The target is a bacterial YcfA-like protein.

Target sequence: MWYYNFVTKRQKRLEKVRNNPKNVRFEELDQLLLEFGFKRRQPRSGSSHFIYIRGQLRLTIPMNRPHLREVYVKSVVKLLDEIENE

Starting nanobody, numbered sequentially along the chain: EVQLVESGGGLVRAGGSLRLSCAASLRGYSLSTLDAGWFRQDPGKEREFVAAISGSSGSTSYPDSVKGRFTISKDNARNAVYLQMNNLKPEDTAVYYCAVDLASDSPDFTITYWGQGTQVTVSS

In silico complex, binder last:
């Protein structure tokens, strides 16, 4: 089965993140949220927290290095799965 | 799908009472495990925290401006959150929003879903 013929870039990125939530960099999750239509707000000077808004949803995500905390990634993936299944 | 719909707002005289309701439809989530809250907003201002109830413990929290007058509660069987507002003052006039936190219980990380709001107007 040729998976890539019918899957969008967004769907491929979500699958990658879902399958390996322990090794997700902030930039990967950021790109995924933007692809789902979230708007990123500019953080305050010196702040490591980023705000994402999509309709009635507001996410506040602290930047962690080298990877985001697994629990944050899993929570975002769950949210994005619910959006995709609408 | 996730939806929060507020009701119970309206016009009331100072000293009166109102009970706000928030009907939740939270596909993929359970209100029994989620933190929920009420916020209010005057035109041109940021939303102000009014009340919260912990999903895990049922503990409640209020700012001093409403403590003793407002009570948040939830009914997990009905998927509803309530705000009982007593001894209302003109300063309580605002649009009131229901909100739920869809994320883990962490102070630094939040996923907030907001309702559409209900107007409360308190006349002198």
């Amino acid at each position: 089965m040729w998976y890539y013929n019918f899957v969008t870039k967004r769907q491929k990125r979500l699958e990658k993140v879902r399958n390996n939530p322990k090794n997700v960099r902030f930039e990967e999750l950021d790109q995924l949220l933007l692809e789902f239509g979230f708007k990123r707000r500019q953080p305050r000077s010196g702040s490591s927290h980023f705000i994402y808004i999509r309709g009635q949803l507001r996410l506040t995500i602290p930047m962690n290095r080298p990877h985001l905390r697994e629990v944050y990634v899993k929570s975002v993936v769950k949210l994005l799965d619910e959006i995709e299944n609408e | 799908e996730v939806q929060l719909v507020e009701s119970g707002g309206g016009l009331v005289r100072a000293g009166g009472s109102l009970r706000l309701s928030c009907a939740a439809s939270l596909r993929g989530y359970s209100l029994s495990t989620l933190d929920a809250g009420w916020f209010r907003q005057d035109p041109g201002k940021e939303r102000e925290f009014v009340a919260a109830i912990s999903g895990s413990s049922g503990s409640t929290s209020y700012p001093d401006s409403v403590k003793g007058r407002f009570t948040i509660s939830k009914d997990n069987a009905r998927n509803a959150v309530y705000l009982q507002m007593n001894n209302l003052k003109p300063e309580d006039t605002a649009v009131y929003y229901c909100a739920v936190d869809l994320a883990s219980d962490s102070p630094d990380f939040t996923i907030t879903y907001w309702g559409q709001g209900t107007q409360v107007t308190v006349s002198s």

All structures and changes in binding described here are computed predictions, not measurements.

## Mutant 1

The binder's Ser106 grazes target Tyr72, Thr110 hydrogen-bonds to target Thr60, and Ile111 packs against target Leu59, Ser75, Val76 and Leu79. What does S106W/T110Y/I111E do to this stretch of CDR3?

Prediction: Binding is expected to weaken greatly, and no reliable pose emerges. Burying glutamate among hydrophobic side chains is probably costly, though the three effects cannot be separated.

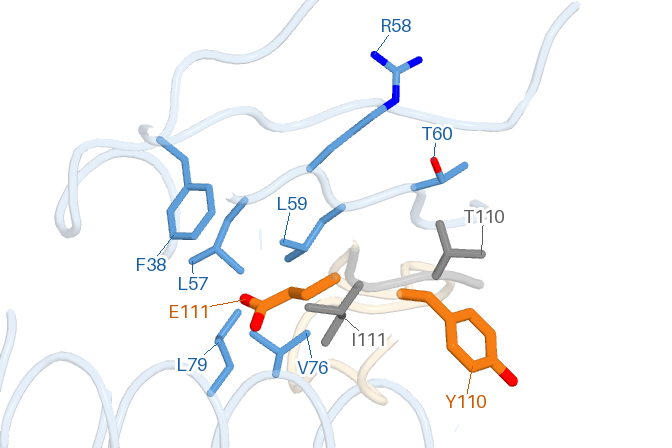
I111E and T110Y overlaid on the earlier pose near target Leu59, Thr60, Val76 and Leu79, with old side chains gray, new ones orange and target residues blue. Dashes in these pictures mark polar contacts in a single prediction; the text follows the consensus of the predictions, so the two can differ.

## Mutant 2

Binder Leu102 brushes target Leu57 and Leu79, Ser106 brushes Tyr72, and Phe109 rests against Ile61, Pro62, Tyr72, Ser75 and Val76. How does L102F/S106T/F109I fare?

Prediction: Predicted affinity is far lower, with no dependable placement of the binder. Isoleucine may fill the space between the target's strand and helix less well than a flat ring, but the other changes could contribute.

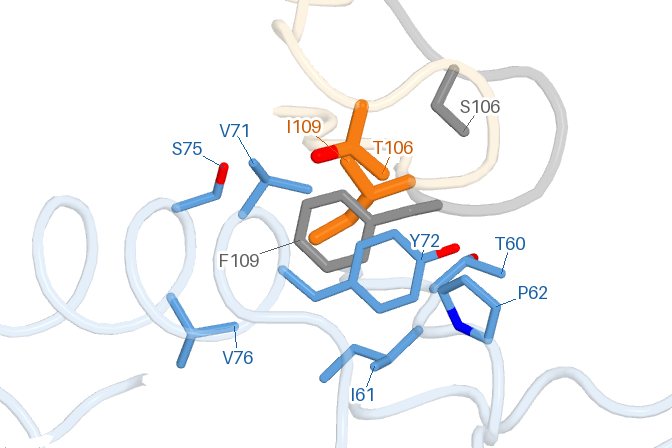
F109I and S106T beside target Ile61, Pro62, Tyr72 and Val76.

## Mutant 3

Asp108, in the binder's CDR3, lies against target His49 and Pro62. What follows from D108H?

Prediction: The modelled interface improves. His108 packs on Pro62, while binder Asp105 gains a salt bridge to target Arg69 and contact with Tyr72. A largely neutral ring may suit the proline surface better than a carboxylate does. This mutant becomes the current lead.

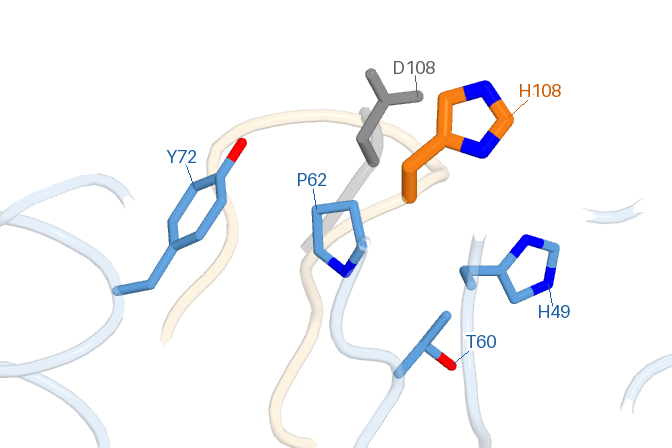
D108H with target His49, Thr60, Pro62 and Tyr72.

## Mutant 4

In the binder, Gly28 of CDR1 makes a backbone hydrogen bond to target Lys78, Leu102 skims Leu57 and Leu79, and Ile111 sits against Leu59, Ser75, Val76 and Leu79. What is the effect of G28W/L102W/I111F?

Prediction: The combination is predicted to impair binding severely, leaving the pose uncertain. Three added aromatic rings may overcrowd the interface.

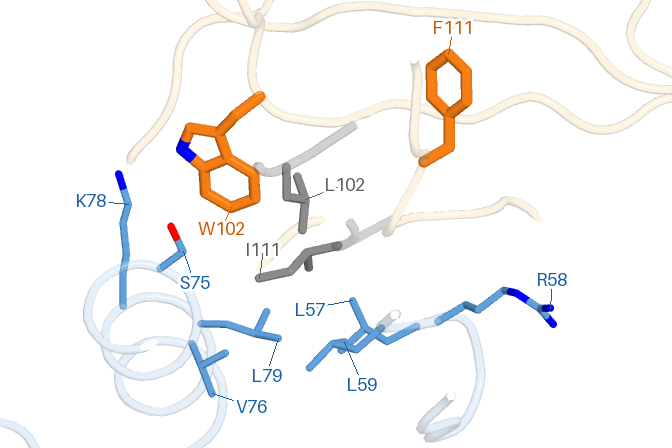
I111F and L102W superimposed on the earlier pose near target Leu57, Leu59, Val76 and Leu79.

## Mutant 5

Binder Arg27 hydrogen-bonds to the backbone of target Asn85, Phe109 lies between Ile61 and the helix around Val76, and Thr112 pairs backbones with Arg58. How does R27Q/F109L/T112R compare with the current lead?

Prediction: The modelled interface deteriorates sharply, and no trustworthy complex forms. Losing the Phe109 ring is again a suspect, though not an isolated one.

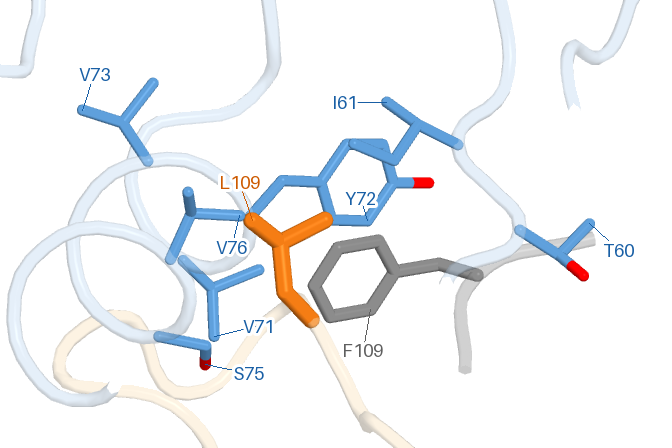
F109L placed on the earlier pose among target Ile61, Tyr72, Ser75 and Val76.

## Mutant 6

The binder's Ala103, in CDR3, only just reaches target Ser75. What does A103V do?

Prediction: Predicted affinity falls steeply. Val103 packs on Ser75, but binder Asp105 loses its salt bridge to target Arg69, and binder Gly115 its hydrogen bond to Gln56. The branched side chain may push the loop out of position.

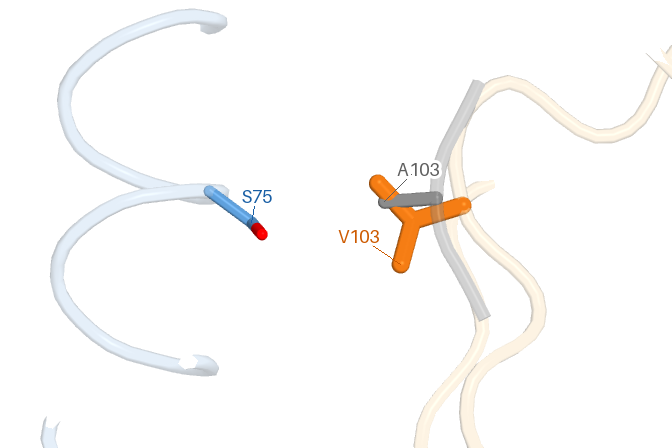
A103V next to target Ser75.

## Mutant 7

Tyr113, at the end of the binder's CDR3, packs against target Gln56 and Leu57. What happens with Y113L?

Prediction: This change is predicted to weaken binding greatly, and the binder's position becomes unclear. In this background, the smaller leucine may not replace the support the ring provides.

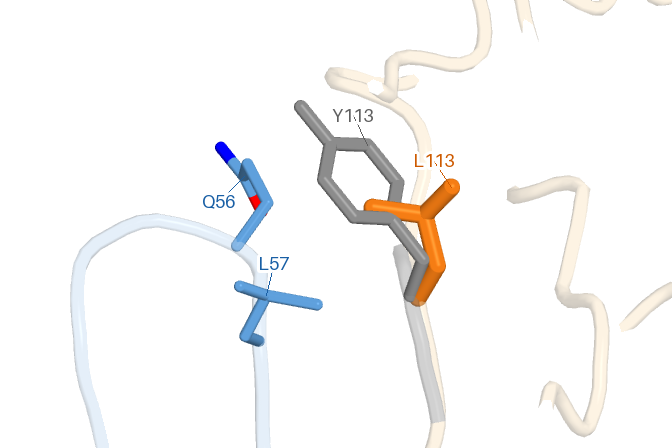
Y113L beside target Gln56 and Leu57.

## Mutant 8

Tyr29 in the binder's CDR1 leans on target Lys78. How does Y29H affect the interface?

Prediction: Computed affinity is much lower, without a credible pose. Histidine is shorter and more polar, so it probably covers the lysine's hydrocarbon stem less well.

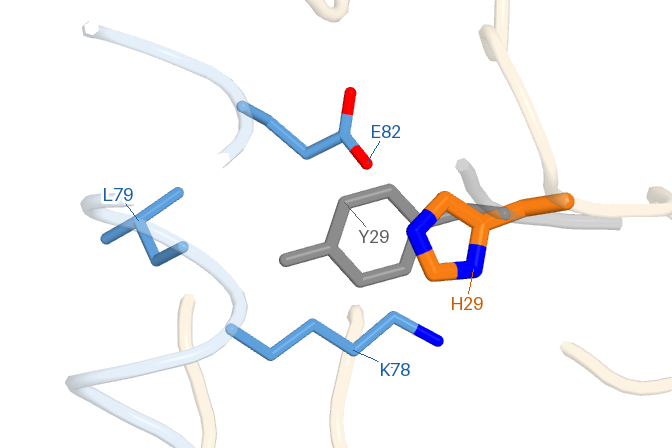
Y29H overlaid on the earlier pose near target Lys78, Leu79 and Glu82.

## Mutant 9

Binder Ala103 grazes target Ser75, His108 packs on Pro62, and Phe109 touches Ile61, Pro62, Tyr72, Ser75 and Val76. What comes of A103T/H108S/F109G?

Prediction: These changes are predicted to impair binding heavily, and the pose is unresolved. Removing two rings probably strips away much packing, while threonine brings a valine-like branch to position 103.

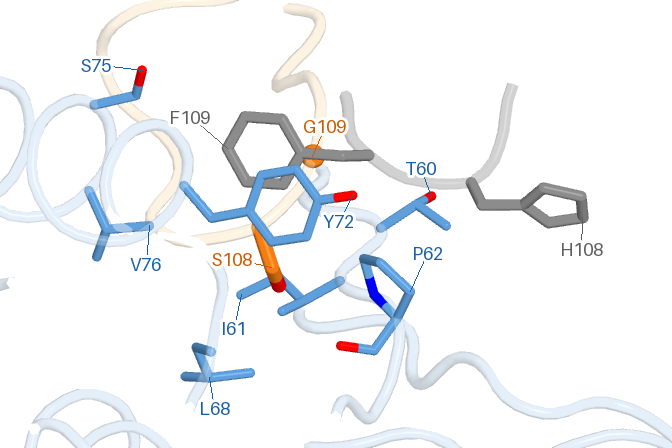
F109G and H108S laid over the earlier pose near target Ile61, Pro62, Tyr72 and Val76.

## Mutant 10

The binder's Gly28 meets target Lys78 through a backbone hydrogen bond. What is expected of G28L?

Prediction: It is predicted to strengthen binding. Leu28 packs on target Asp81 and Glu82, and its backbone bonds to Glu82. Binder Leu26 gains contact with Glu82, Arg27 shifts its hydrogen bond from the backbone of Asn85 to that of Asp81, and Leu4 replaces Gly115 in bonding to target Gln56. The added side chain seems to seat CDR1 more fully on the helix. This is now the current lead.

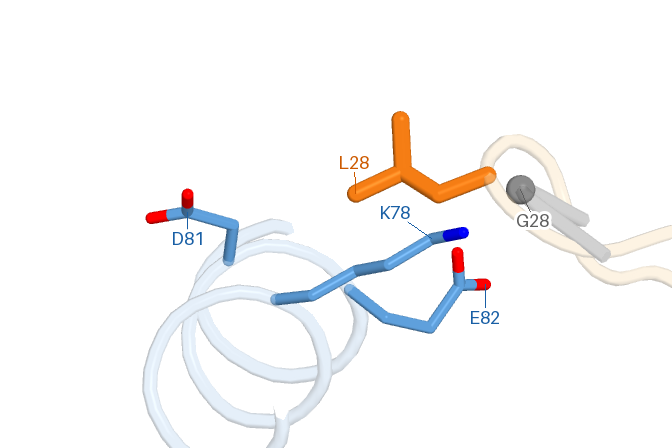
G28L with target Lys78, Asp81 and Glu82.

## Mutant 11

Binder Arg27 contacts target Asp81, Glu82 and Asn85, Asp105 pairs with Arg69 and touches Tyr72, and Thr112 bonds to the Arg58 backbone. How does R27N/D105E/T112I turn out?

Prediction: The modelled interface deteriorates badly. Asn27 keeps the Glu82 bond and reaches target Glu86, and Ile112 retains its backbone pairing, but Glu105 holds no steady contact. Binder His108 and Ile111 also leave target Pro62 and Val76, respectively, suggesting that CDR3 loosens. No single change can be blamed.

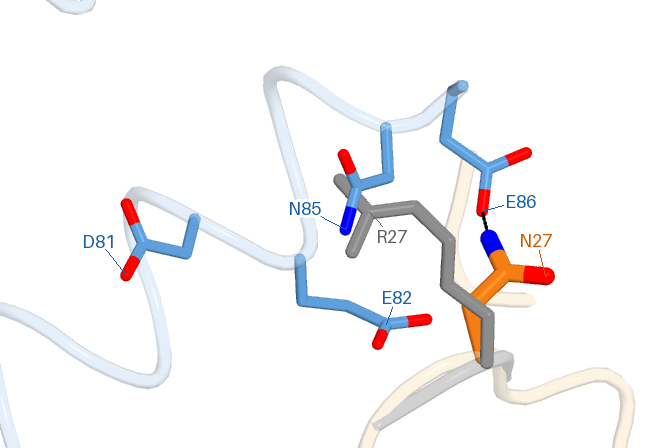
R27N near target Asp81, Glu82, Asn85 and Glu86.

## Mutant 12

The binder's Thr110 holds target Thr60 through both backbone and side-chain hydrogen bonds. What does T110A do?

Prediction: Predicted affinity drops sharply, and no convincing pose remains. Alanine lacks both the hydroxyl and the strand-favoring branch of threonine, and either loss could undermine the pairing.

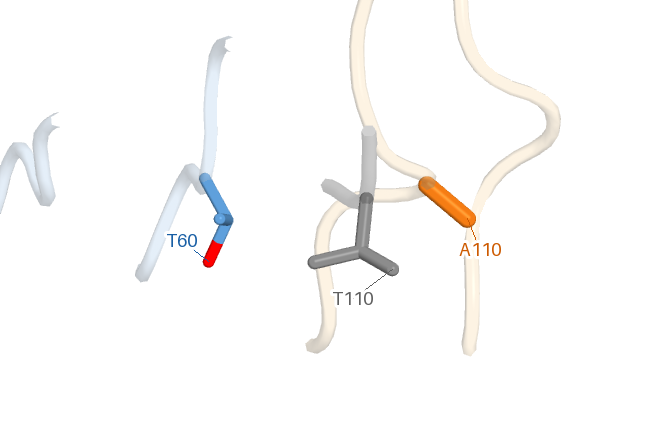
T110A superimposed on the earlier pose beside target Thr60.

## Mutant 13

Binder Tyr113 still rests on target Gln56 and Leu57. How does Y113L behave now that the current lead carries Leu28?

Prediction: The change is predicted to impair binding. Leu113 keeps both contacts, and binder Val2 gains target Leu57 and Ile83. However, binder Asp105, His108 and Ile111 lose target Tyr72, Pro62 and Val76, respectively. Gains near the N-terminus apparently fail to offset a looser CDR3.

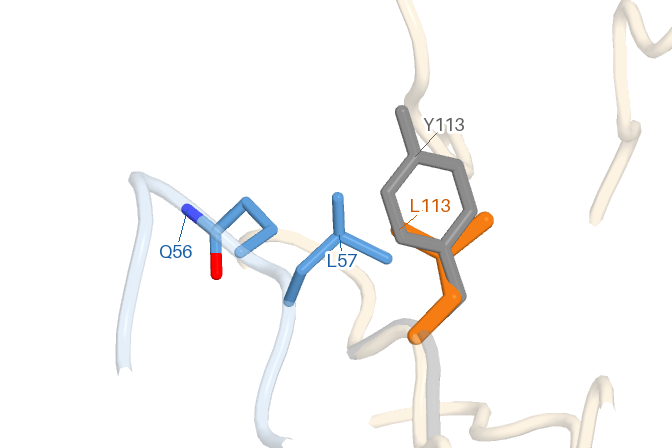
Y113L against target Gln56 and Leu57.

## Mutant 14

Thr112 of the binder pairs backbone to backbone with target Arg58. What is the effect of T112K?

Prediction: Predicted affinity is essentially unchanged. Lys112 keeps the pairing, probably because it needs only main-chain atoms, while binder Leu4 and Arg27 lose contacts with target Gln56 and Asn85. The current lead stays.

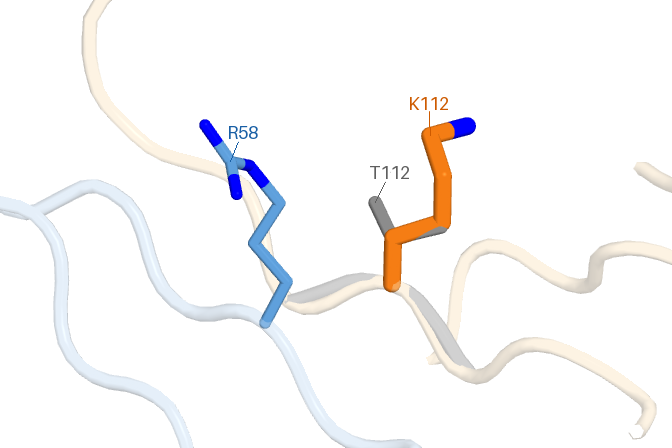
T112K beside target Arg58.

## Mutant 15

Binder Leu28 packs on target Asp81 and Glu82, with a backbone bond to the latter. Where does L28R leave the design?

Prediction: Predicted affinity is lower. Arg28 keeps these contacts but forms no salt bridge. Binder Leu26 loses target Glu82, and Arg27 and Leu4 lose hydrogen bonds to Asp81 and Gln56. Snug packing may matter more here than opposite charge.

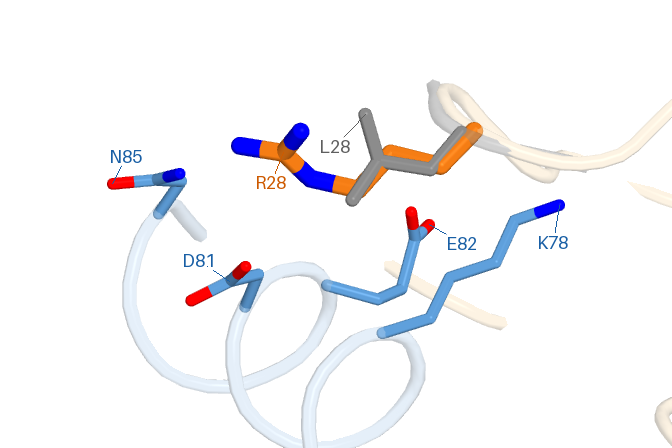
L28R among target Lys78, Asp81, Glu82 and Asn85.

## Mutant 16

The binder's Asp35, in CDR1, has no steady target contact, Thr112 pairs with target Arg58, and Tyr113 packs on Gln56 and Leu57. What does D35S/T112K/Y113L bring?

Prediction: Together they are predicted to improve binding, giving a new current lead. Ser35 stays off the target, Lys112 and Leu113 keep the earlier contacts, and binder Val2 gains target Leu57, Glu82 and Ile83. The CDR3 contacts lost in mutant 13 survive. Neither T112K nor Y113L helps alone, so D35S may act indirectly or the changes may cooperate; the contacts do not settle which.

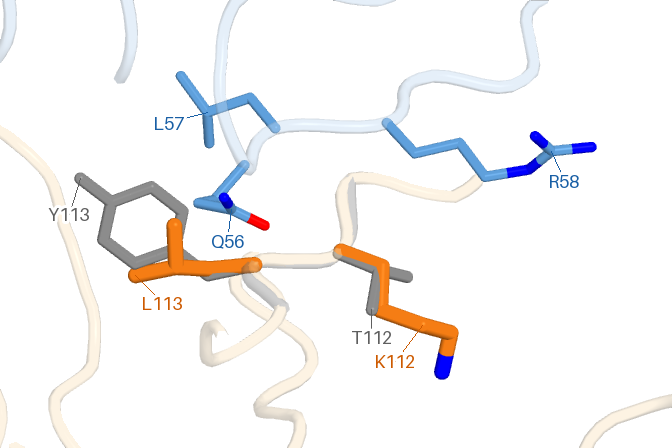
T112K and Y113L along target Gln56, Leu57 and Arg58.

## Mutant 17

Binder Leu26 touches target Glu82, Arg27 contacts Asp81, Glu82 and Asn85, and Leu28 contacts Lys78, Asp81 and Glu82. How does L26R/R27L/L28M fare?

Prediction: Binding is predicted to weaken greatly. Arg26 makes no steady contact, Leu27 only skims Glu82, and Met28 keeps just its Glu82 packing. Binder Val2 also loses target Leu57, Ile83 and Glu86. With its hydrogen bonds from these positions gone, CDR1 probably sits loosely on the helix.

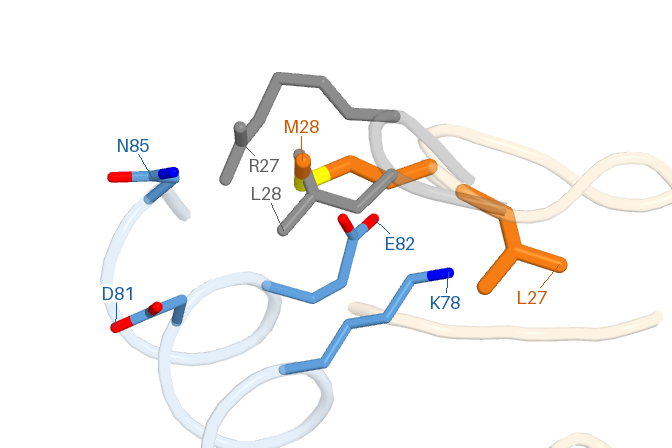
L28M and R27L near target Lys78, Asp81, Glu82 and Asn85.

## Mutant 18

The binder's Leu26 packs against target Glu82. What follows from L26F?

Prediction: The modelled interface is about as good as before. Phe26 only brushes Glu82, and binder Val2 loses target Leu57. This position seems peripheral enough to tolerate a ring, but the change is not kept.

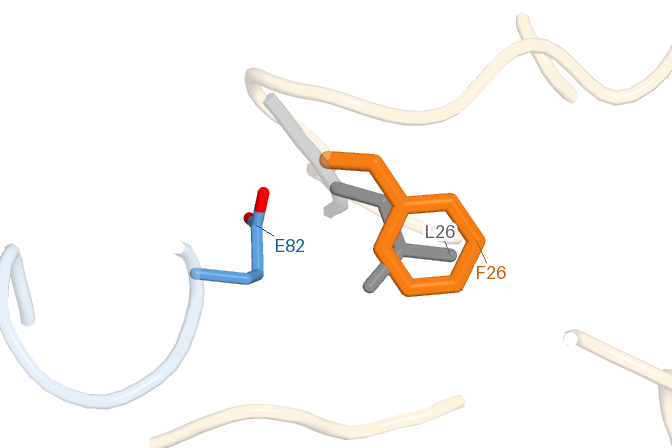
L26F next to target Glu82.

## The resulting design

Mutant 16 is the overall best, carrying G28L/D35S/D108H/T112K/Y113L. Its predicted binding is much stronger than the starting design's, and its interface is modelled with confidence.

Final sequence: EVQLVESGGGLVRAGGSLRLSCAASLRLYSLSTLSAGWFRQDPGKEREFVAAISGSSGSTSYPDSVKGRFTISKDNARNAVYLQMNNLKPEDTAVYYCAVDLASDSPHFTIKLWGQGTQVTVSS

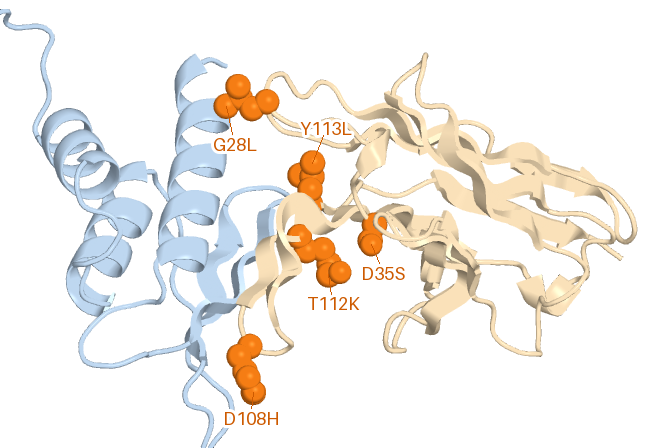
The whole final complex, with the target pale blue, the binder pale orange and side chains that differ from the start as orange spheres.

## What the target wants

The predictions favor a binder whose positions 110, 112 and 114 pair backbones with target Thr60, Arg58 and Gln56. Position 110 prefers threonine, while 112 accepts threonine or lysine. Hydrophobic Phe109 and Ile111 fill the space between that strand and the helix bearing Tyr72, Val76 and Leu79. Every mutant replacing either fares far worse, though always with other changes present. Histidine at binder position 108 suits target His49 and Pro62, with Asp105 resting on Tyr72.

Further along the helix, from target Lys78 to Asn85, the models favor binder Tyr29 for packing, Leu28 over glycine or arginine, and Arg27 with its hydrogen bonds.

The predictions argue against valine at binder position 103, histidine at 29 and alanine at 110. Leucine at 113 is favored only in the company of Ser35 and Lys112, and is otherwise best avoided.